A binder for the DUF5133 domain-containing protein of Streptacidiphilus faces a chemically mixed site, where aromatic and aliphatic side chains lie among acidic and basic ones, on helices and loops. It must cover the nonpolar surface closely without leaving buried charges unpaired. The binding effects described here, like the structures behind them, are predicted by computation and have not been measured.

The target sequence is: MPLINFAELRRLVTELDSLDRASTLGSDVLSARRREDLHYTLGVWVGIRDPHQARARALDLLAADALGRRERSSAETVRPSAP

The starting minibinder, of 94 residues, is: SEEEEKLIKSKNPKKVLKAADEFVEEVKKAKEKDYKKLAEKLLKKLKKEGASLMTYEQTKEHLKFGLEEPEKMERRAEPLREMIERIIEQYNNQ

A model of the two together, with the target as the first chain:
Amino acid sequence: MPLINFAELRRLVTELDSLDRASTLGSDVLSARRREDLHYTLGVWVGIRDPHQARARALDLLAADALGRRERSSAETVRPSAP
Amino acid sequence: SEEEEKLIKSKNPKKVLKAADEFVEEVKKAKEKDYKKLAEKLLKKLKKEGASLMTYEQTKEHLKFGLEEPEKMERRAEPLREMIERIIEQYNNQ
């Protein structure tokens, strides 16, 4: 599994969602090309070639990351040195 | 943290991007049988120029996918360059 930048993973999924909505409304060639490139890039990030499985995995990873961030947030007394 | 910065910031971002640009151009002129050598050359240059661990490992994974379908390598070289640029832009500009 490659190292994962969760911020970029969320950005990729968000942009794909936006492009999927644009495709429903009649997209142009540049948007279709961008969508295809983003699907490929997403597959690379999660190590899965099938775009539907890659998206599902990405959502699982993002959910796990969000849960971990919430747990660290709950440990308020151990982070008094934050500026 | 220092460890997080090592993972995501490149020491020589301009030279890392130059190596990626060179890969794109070399793929355009190469035959499929040479793509593995070009991929290895890119990874060596990234390590030499101090690419971040994230840049290096993501490039390695991207090339692994590309070599599985070499007939698409030329088209996929630009997405690879874009990925490298985005990682550098996001983290070396923070």
């Amino acid at each position: 599994m490659p190292l994962i930048n969760f911020a970029e993973l969320r950005r990729l999924v968000t942009e794909l969602d936006s492009l999927d909505r644009a495709s429903t409304l009649g997209s142009d060639v540049l948007s279709a090309r961008r969508r295809e490139d983003l699907h490929y890039t997403l597959g690379v990030w999660v190590g899965i070639r099938d775009p539907h499985q890659a998206r599902a995995r990405a959502l699982d990873l993002l959910a796990a990351d969000a849960l971990g961030r919430r747990e660290r947030s709950s440990a308020e007394t151990v982070r008094p040195s934050a500026p | 943290s220092e460890e997080e910065e090592k993972l995501i910031k490149s020491k020589n971002p301009k030279k890392v991007l130059k190596a990626a640009d060179e890969f794109v151009e070399e793929v355009k002129k190469a035959k499929e049988k040479d793509y593995k050598k070009l991929a290895e050359k890119l990874l060596k240059k990234l390590k030499k120029e101090g690419a971040s661990l994230m840049t290096y490992e993501q490039t390695k994974e991207h090339l692994k996918f590309g070599l599985e379908e070499p007939e698409k390598m030329e088209r996929r070289a630009e997405p690879l360059r874009e990925m490298i640029e985005r990682i550098i832009e996001q983290y070396n500009n923070q």

Each design adds a mutation to the incumbent, the best design so far, and is compared with it. Mutations always refer to the binder.

## Design 1: Q90M

Gln90 lies in the binder's helix 5. The starting design has no reliably modelled placement on the target, so its contacts are unknown. The predicted effect of Q90M is positive, and this design becomes the incumbent. Met90 only grazes the target's Asn5, Ala7 and Glu8. A less polar side chain may suit this edge of the site, but such light contact does not explain the gain.

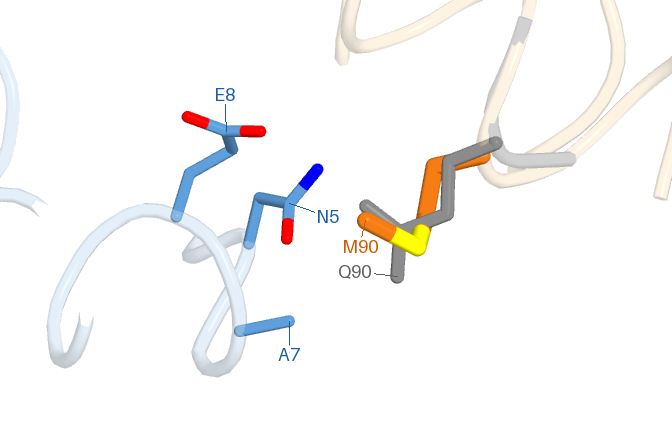
Q90M near the target's Asn5, Ala7 and Glu8, with the old binder laid onto the new pose; the old side chain is gray, the new one orange and the target's residues blue. Dashes in these pictures mark polar contacts in a single prediction; the text goes by what most predictions agree on, which may be fewer bonds.

## Design 2: R86P

Also in helix 5, Arg86 rests against the target's Glu8 and forms a salt bridge with it, despite the like charge of the target's Arg11 nearby. R86P has a strongly negative predicted effect, leaving the binder's position uncertain. Proline cannot make the salt bridge and lacks the amide hydrogen that a helix needs, so both charge pairing and backbone shape probably suffer.

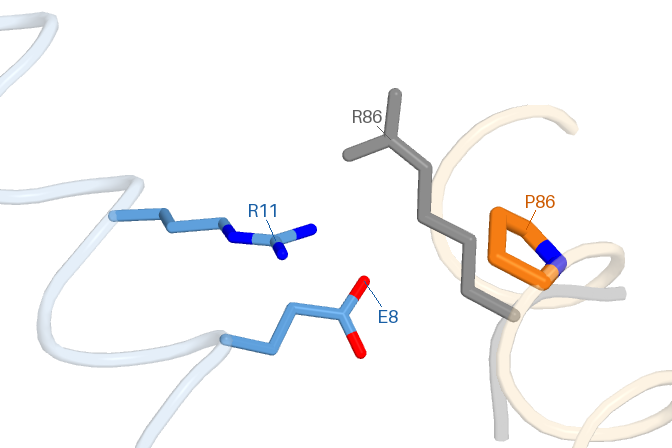
R86P with the target's Glu8 and Arg11.

## Design 3: R76Q

Arg76, earlier in the same helix, lies against the target's Tyr40. With glutamine in its place, the predicted effect is sharply negative, and no dependable arrangement of the complex emerges. Arginine's long chain and flat, charged tip suit an aromatic ring, which the shorter, neutral glutamine presumably covers less well.

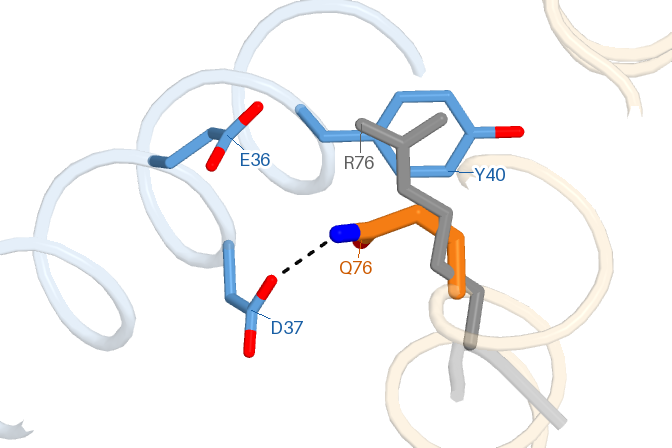
R76Q with the target's Glu36, Asp37 and Tyr40.

## Design 4: R86N

R86N puts a small, neutral amide in place of the arginine that pairs with the target's Glu8. The predicted effect is negative, and the binding mode becomes unclear. Asparagine disturbs a helix less than proline does, so the loss of charge and reach, common to both mutations, is a likely cause.

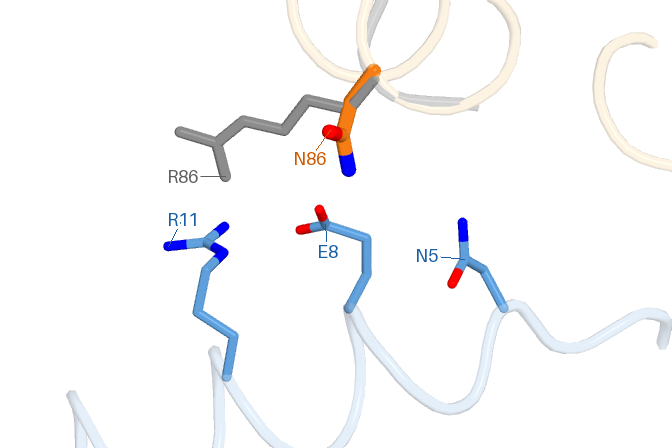
R86N, laid onto the incumbent's pose, with the target's Asn5, Glu8 and Arg11.

## Design 5: Q58W

Gln58, in helix 4, hydrogen-bonds to the backbone of the target's Leu3 and leans on its Trp45. Q58W proves negative in its predicted effect, and the binder cannot be placed with confidence. Tryptophan's fused rings may be too broad for this space, and are unlikely to reproduce the hydrogen bond.

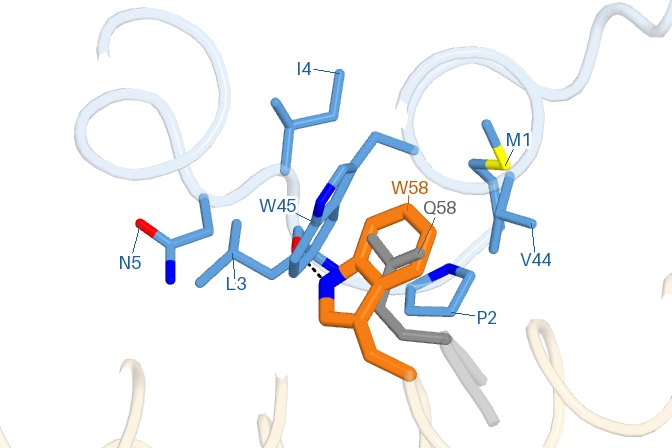
Q58W with the target's Met1 through Asn5, Val44 and Trp45.

## Design 6: M54F

A turn earlier in helix 4, Met54 nestles against the target's Leu3, Ile4 and Asn5. Substituting phenylalanine has a large negative predicted effect, with no trustworthy model of the complex. Both residues are hydrophobic, which points to shape: a rigid ring may not follow this loop as flexible methionine does.

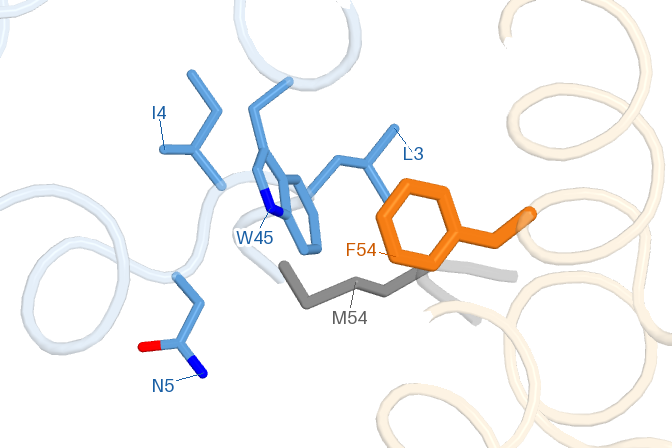
M54F with the target's Leu3, Ile4, Asn5 and Trp45.

## Design 7: M54V

M54V offers the same target loop, Leu3 to Asn5, a smaller side chain than methionine. The predicted effect is again strongly negative, and the docking is unresolved. Valine is short, branched near the backbone and less comfortable in a helix. Together with M54F, this suggests that the position needs both length and pliability.

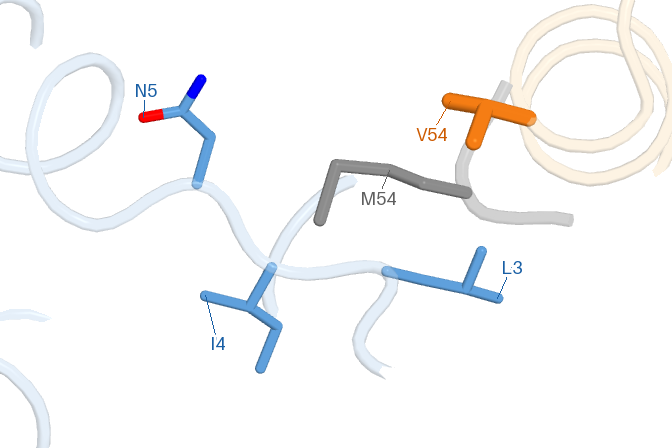
M54V with the target's Leu3, Ile4 and Asn5.

## Design 8: G66Q

Gly66, in helix 4, makes a hydrogen bond from its backbone to the target's Tyr40. For G66Q the predicted effect is negative, and the binder has no well-defined position. Glutamine has the same backbone bonding groups, so its added side chain may simply obstruct the close approach to the tyrosine.

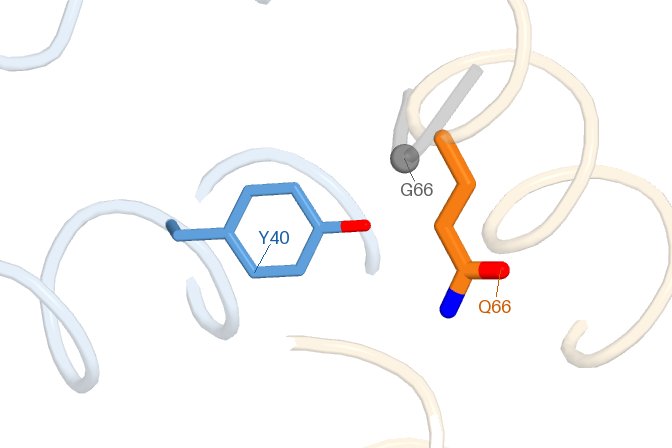
G66Q with the target's Tyr40.

## Design 9: E61T

Glu61, in helix 4, only brushes the target's Val44. E61T has a positive predicted effect and joins Q90M in the incumbent. Thr61 now sits firmly against Val44, plausibly because a compact side chain with a methyl group suits valine better than a carboxylate, which is costly to strip of water. The gain comes even though the binder's Leu53 loses contact with the target's Leu3, and Met54 with Ile4 and Asn5.

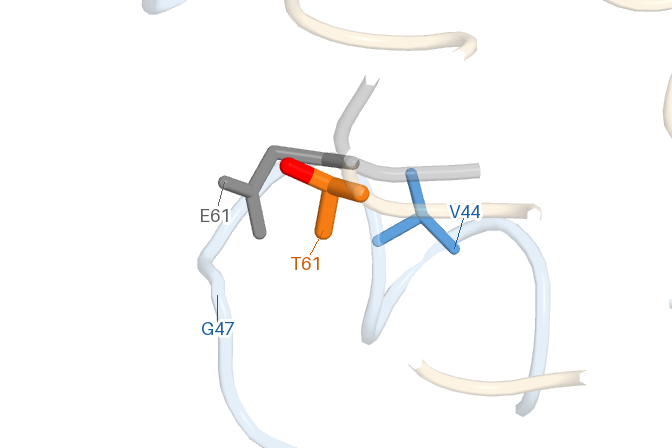
E61T with the target's Val44 and Gly47.

## Design 10: R86N

In the new incumbent, Arg86 lies against the target's Glu8 and Arg11 and retains its salt bridge to Glu8. R86N in this setting has a strongly negative predicted effect. Asn86 scarcely reaches either residue and the salt bridge is gone, while the binder's Met90 parts from Glu8 and its Glu69 no longer rests on the target's Arg49. Pairing with Glu8 appears to outweigh any repulsion from Arg11.

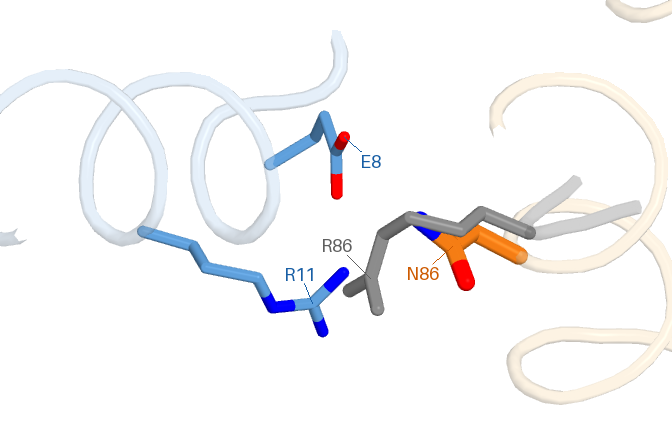
R86N with the target's Glu8 and Arg11.

## Design 11: F65V

Phe65, in helix 4, spans the target's Tyr40, Val44, Gly47, Ile48 and Arg49, where a helix gives way to a loop. The predicted effect of reducing it to valine is heavily negative, and the complex is no longer modelled reliably. Valine probably leaves much of this broad patch uncovered.

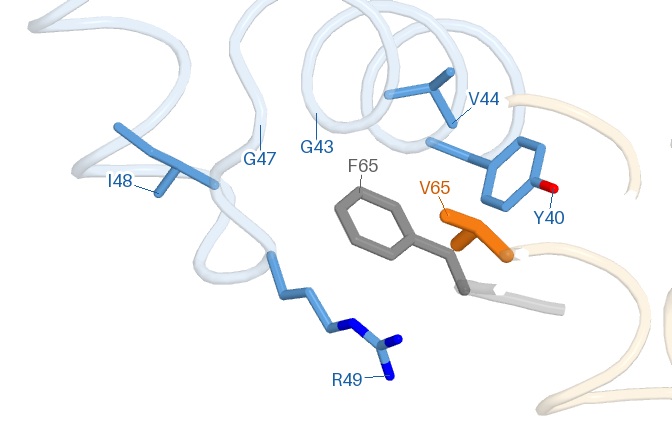
F65V with the target's Tyr40, Gly43, Val44, Gly47, Ile48 and Arg49.

## Design 12: F65L

F65L presents a larger aliphatic side chain to the patch that Phe65 covers, between the target's Tyr40 and Arg49. Here too the predicted effect is strongly negative, with the binder's placement in doubt. Since neither leucine nor valine substitutes, the breadth and flat face of the aromatic ring seem to matter beyond hydrophobicity.

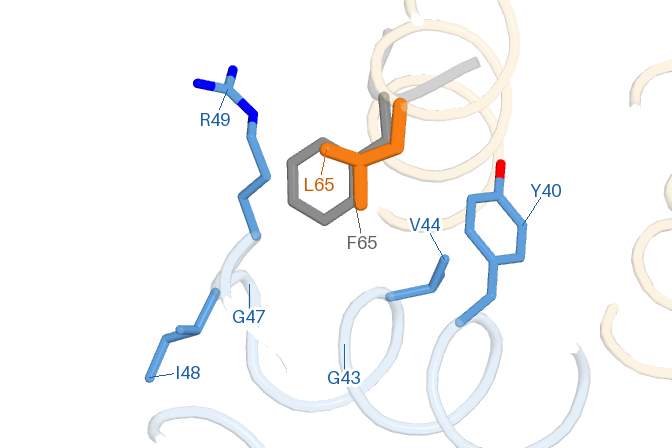
F65L with the target's Tyr40, Gly43, Val44, Gly47, Ile48 and Arg49.

## Design 13: M54F

Met54 now rests on the target's Trp45 instead of the loop beginning at Leu3. Repeating M54F here gives a large negative predicted effect. Phe54 touches both Leu3 and Trp45, while the binder's Glu69 loses its close contact with the target's Arg49. The local contacts do not account for the decline, although a rigid ring might shift how the whole helix sits.

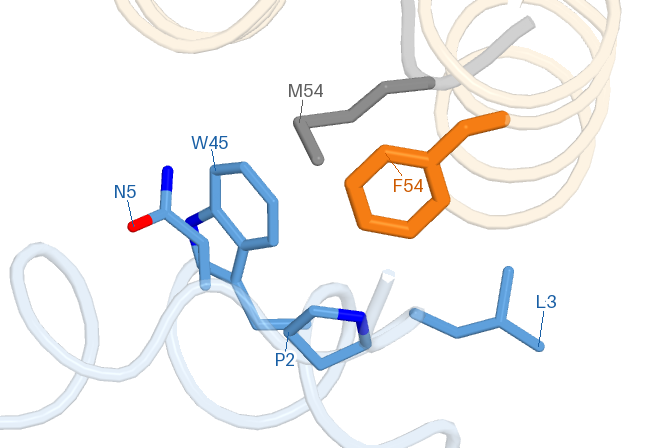
M54F with the target's Pro2, Leu3, Asn5 and Trp45.

## Design 14: Q58Y

In this incumbent, Gln58 contacts the target's Trp45 but no longer hydrogen-bonds to Leu3. The predicted effect of Q58Y is strongly positive, and it is carried forward with Q90M and E61T.

Tyr58 covers Val44 as well as Trp45. Elsewhere, the binder's Leu53, Met54 and Met83 gain contact with the target's Leu3, Asn5 and Glu8 respectively, while its Glu69 and Pro79 ease away from Arg49 and Asp37. A single ring seems to fill this hydrophobic space and help seat its neighbours. Tryptophan may have been too large, though it was tried on an earlier incumbent that still had the hydrogen bond to lose.

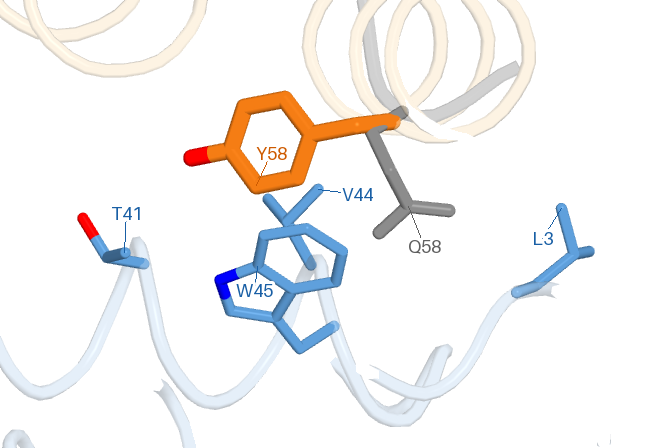
Q58Y with the target's Leu3, Thr41, Val44 and Trp45.

## Design 15: Y58I

Y58I replaces the ring lying over the target's Val44 and Trp45 with a branched aliphatic group. Its predicted effect is negative. Ile58 still touches both residues, and the binder's Arg76 gains a salt bridge with the target's Asp37, but the contacts that Leu53, Met54 and Met83 gained with tyrosine disappear. This supports the inference that tyrosine's shape helps position the surrounding interface.

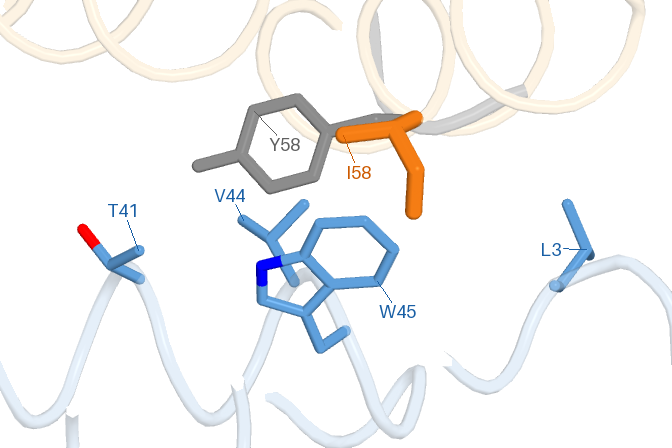
Y58I with the target's Leu3, Thr41, Val44 and Trp45.

## Design 16: K15E

Lys15, in the binder's helix 2, has no lasting contact with the target. Reversing its charge with K15E has an essentially neutral predicted effect, and the incumbent stays. Glu15 is likewise clear of the interface, which probably explains the indifference.

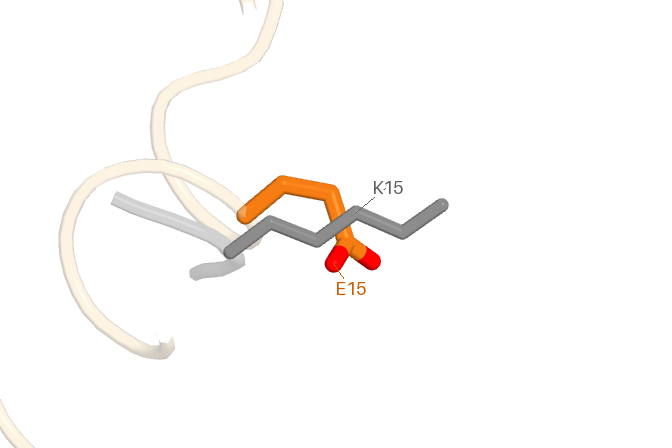
K15E, with no target residue close enough to be drawn.

## What the target asks of a binder

The best design overall is design 14, carrying Q58Y, E61T and Q90M. It is predicted to be far better than the start, with a confidently modelled interface.

Its sequence is: SEEEEKLIKSKNPKKVLKAADEFVEEVKKAKEKDYKKLAEKLLKKLKKEGASLMTYEYTKTHLKFGLEEPEKMERRAEPLREMIERIIEMYNNQ

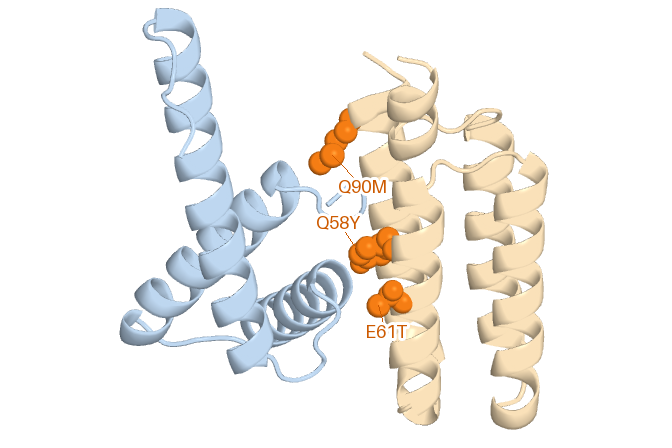
The whole final complex, with the target pale blue, the binder pale orange and the side chains that differ from the start as orange spheres.

The predictions favor a largely hydrophobic core, with the binder's helix 4 laid over the target's Tyr40, Val44 and Trp45. On the binder, they favor phenylalanine at 65, tyrosine at 58, flexible methionine at 54, compact threonine at 61 and glycine at 66, where the backbone meets Tyr40. In helix 5, they favor arginine at 76 against the target's Tyr40, and arginine at 86 and methionine at 90 beside its Glu8.

Other modelled contacts are untested by mutation. The binder's Leu53 meets the target's Leu3, His62 meets Tyr40 and Val44, and Met83 and Ile87 meet Trp45. Salt bridges join the binder's Glu68 and Glu69 to the target's Arg49, and its Lys72 and Arg75 to Glu36.

The predictions argue against shortening or neutralizing the arginines at 76 and 86, putting proline at 86, or adding bulk at 66. They also disfavor an acid at 61, valine or leucine at 65, a ring or short branch at 54, and tryptophan or isoleucine in place of tyrosine at 58. Across the core, shape appears to count for more than hydrophobicity alone.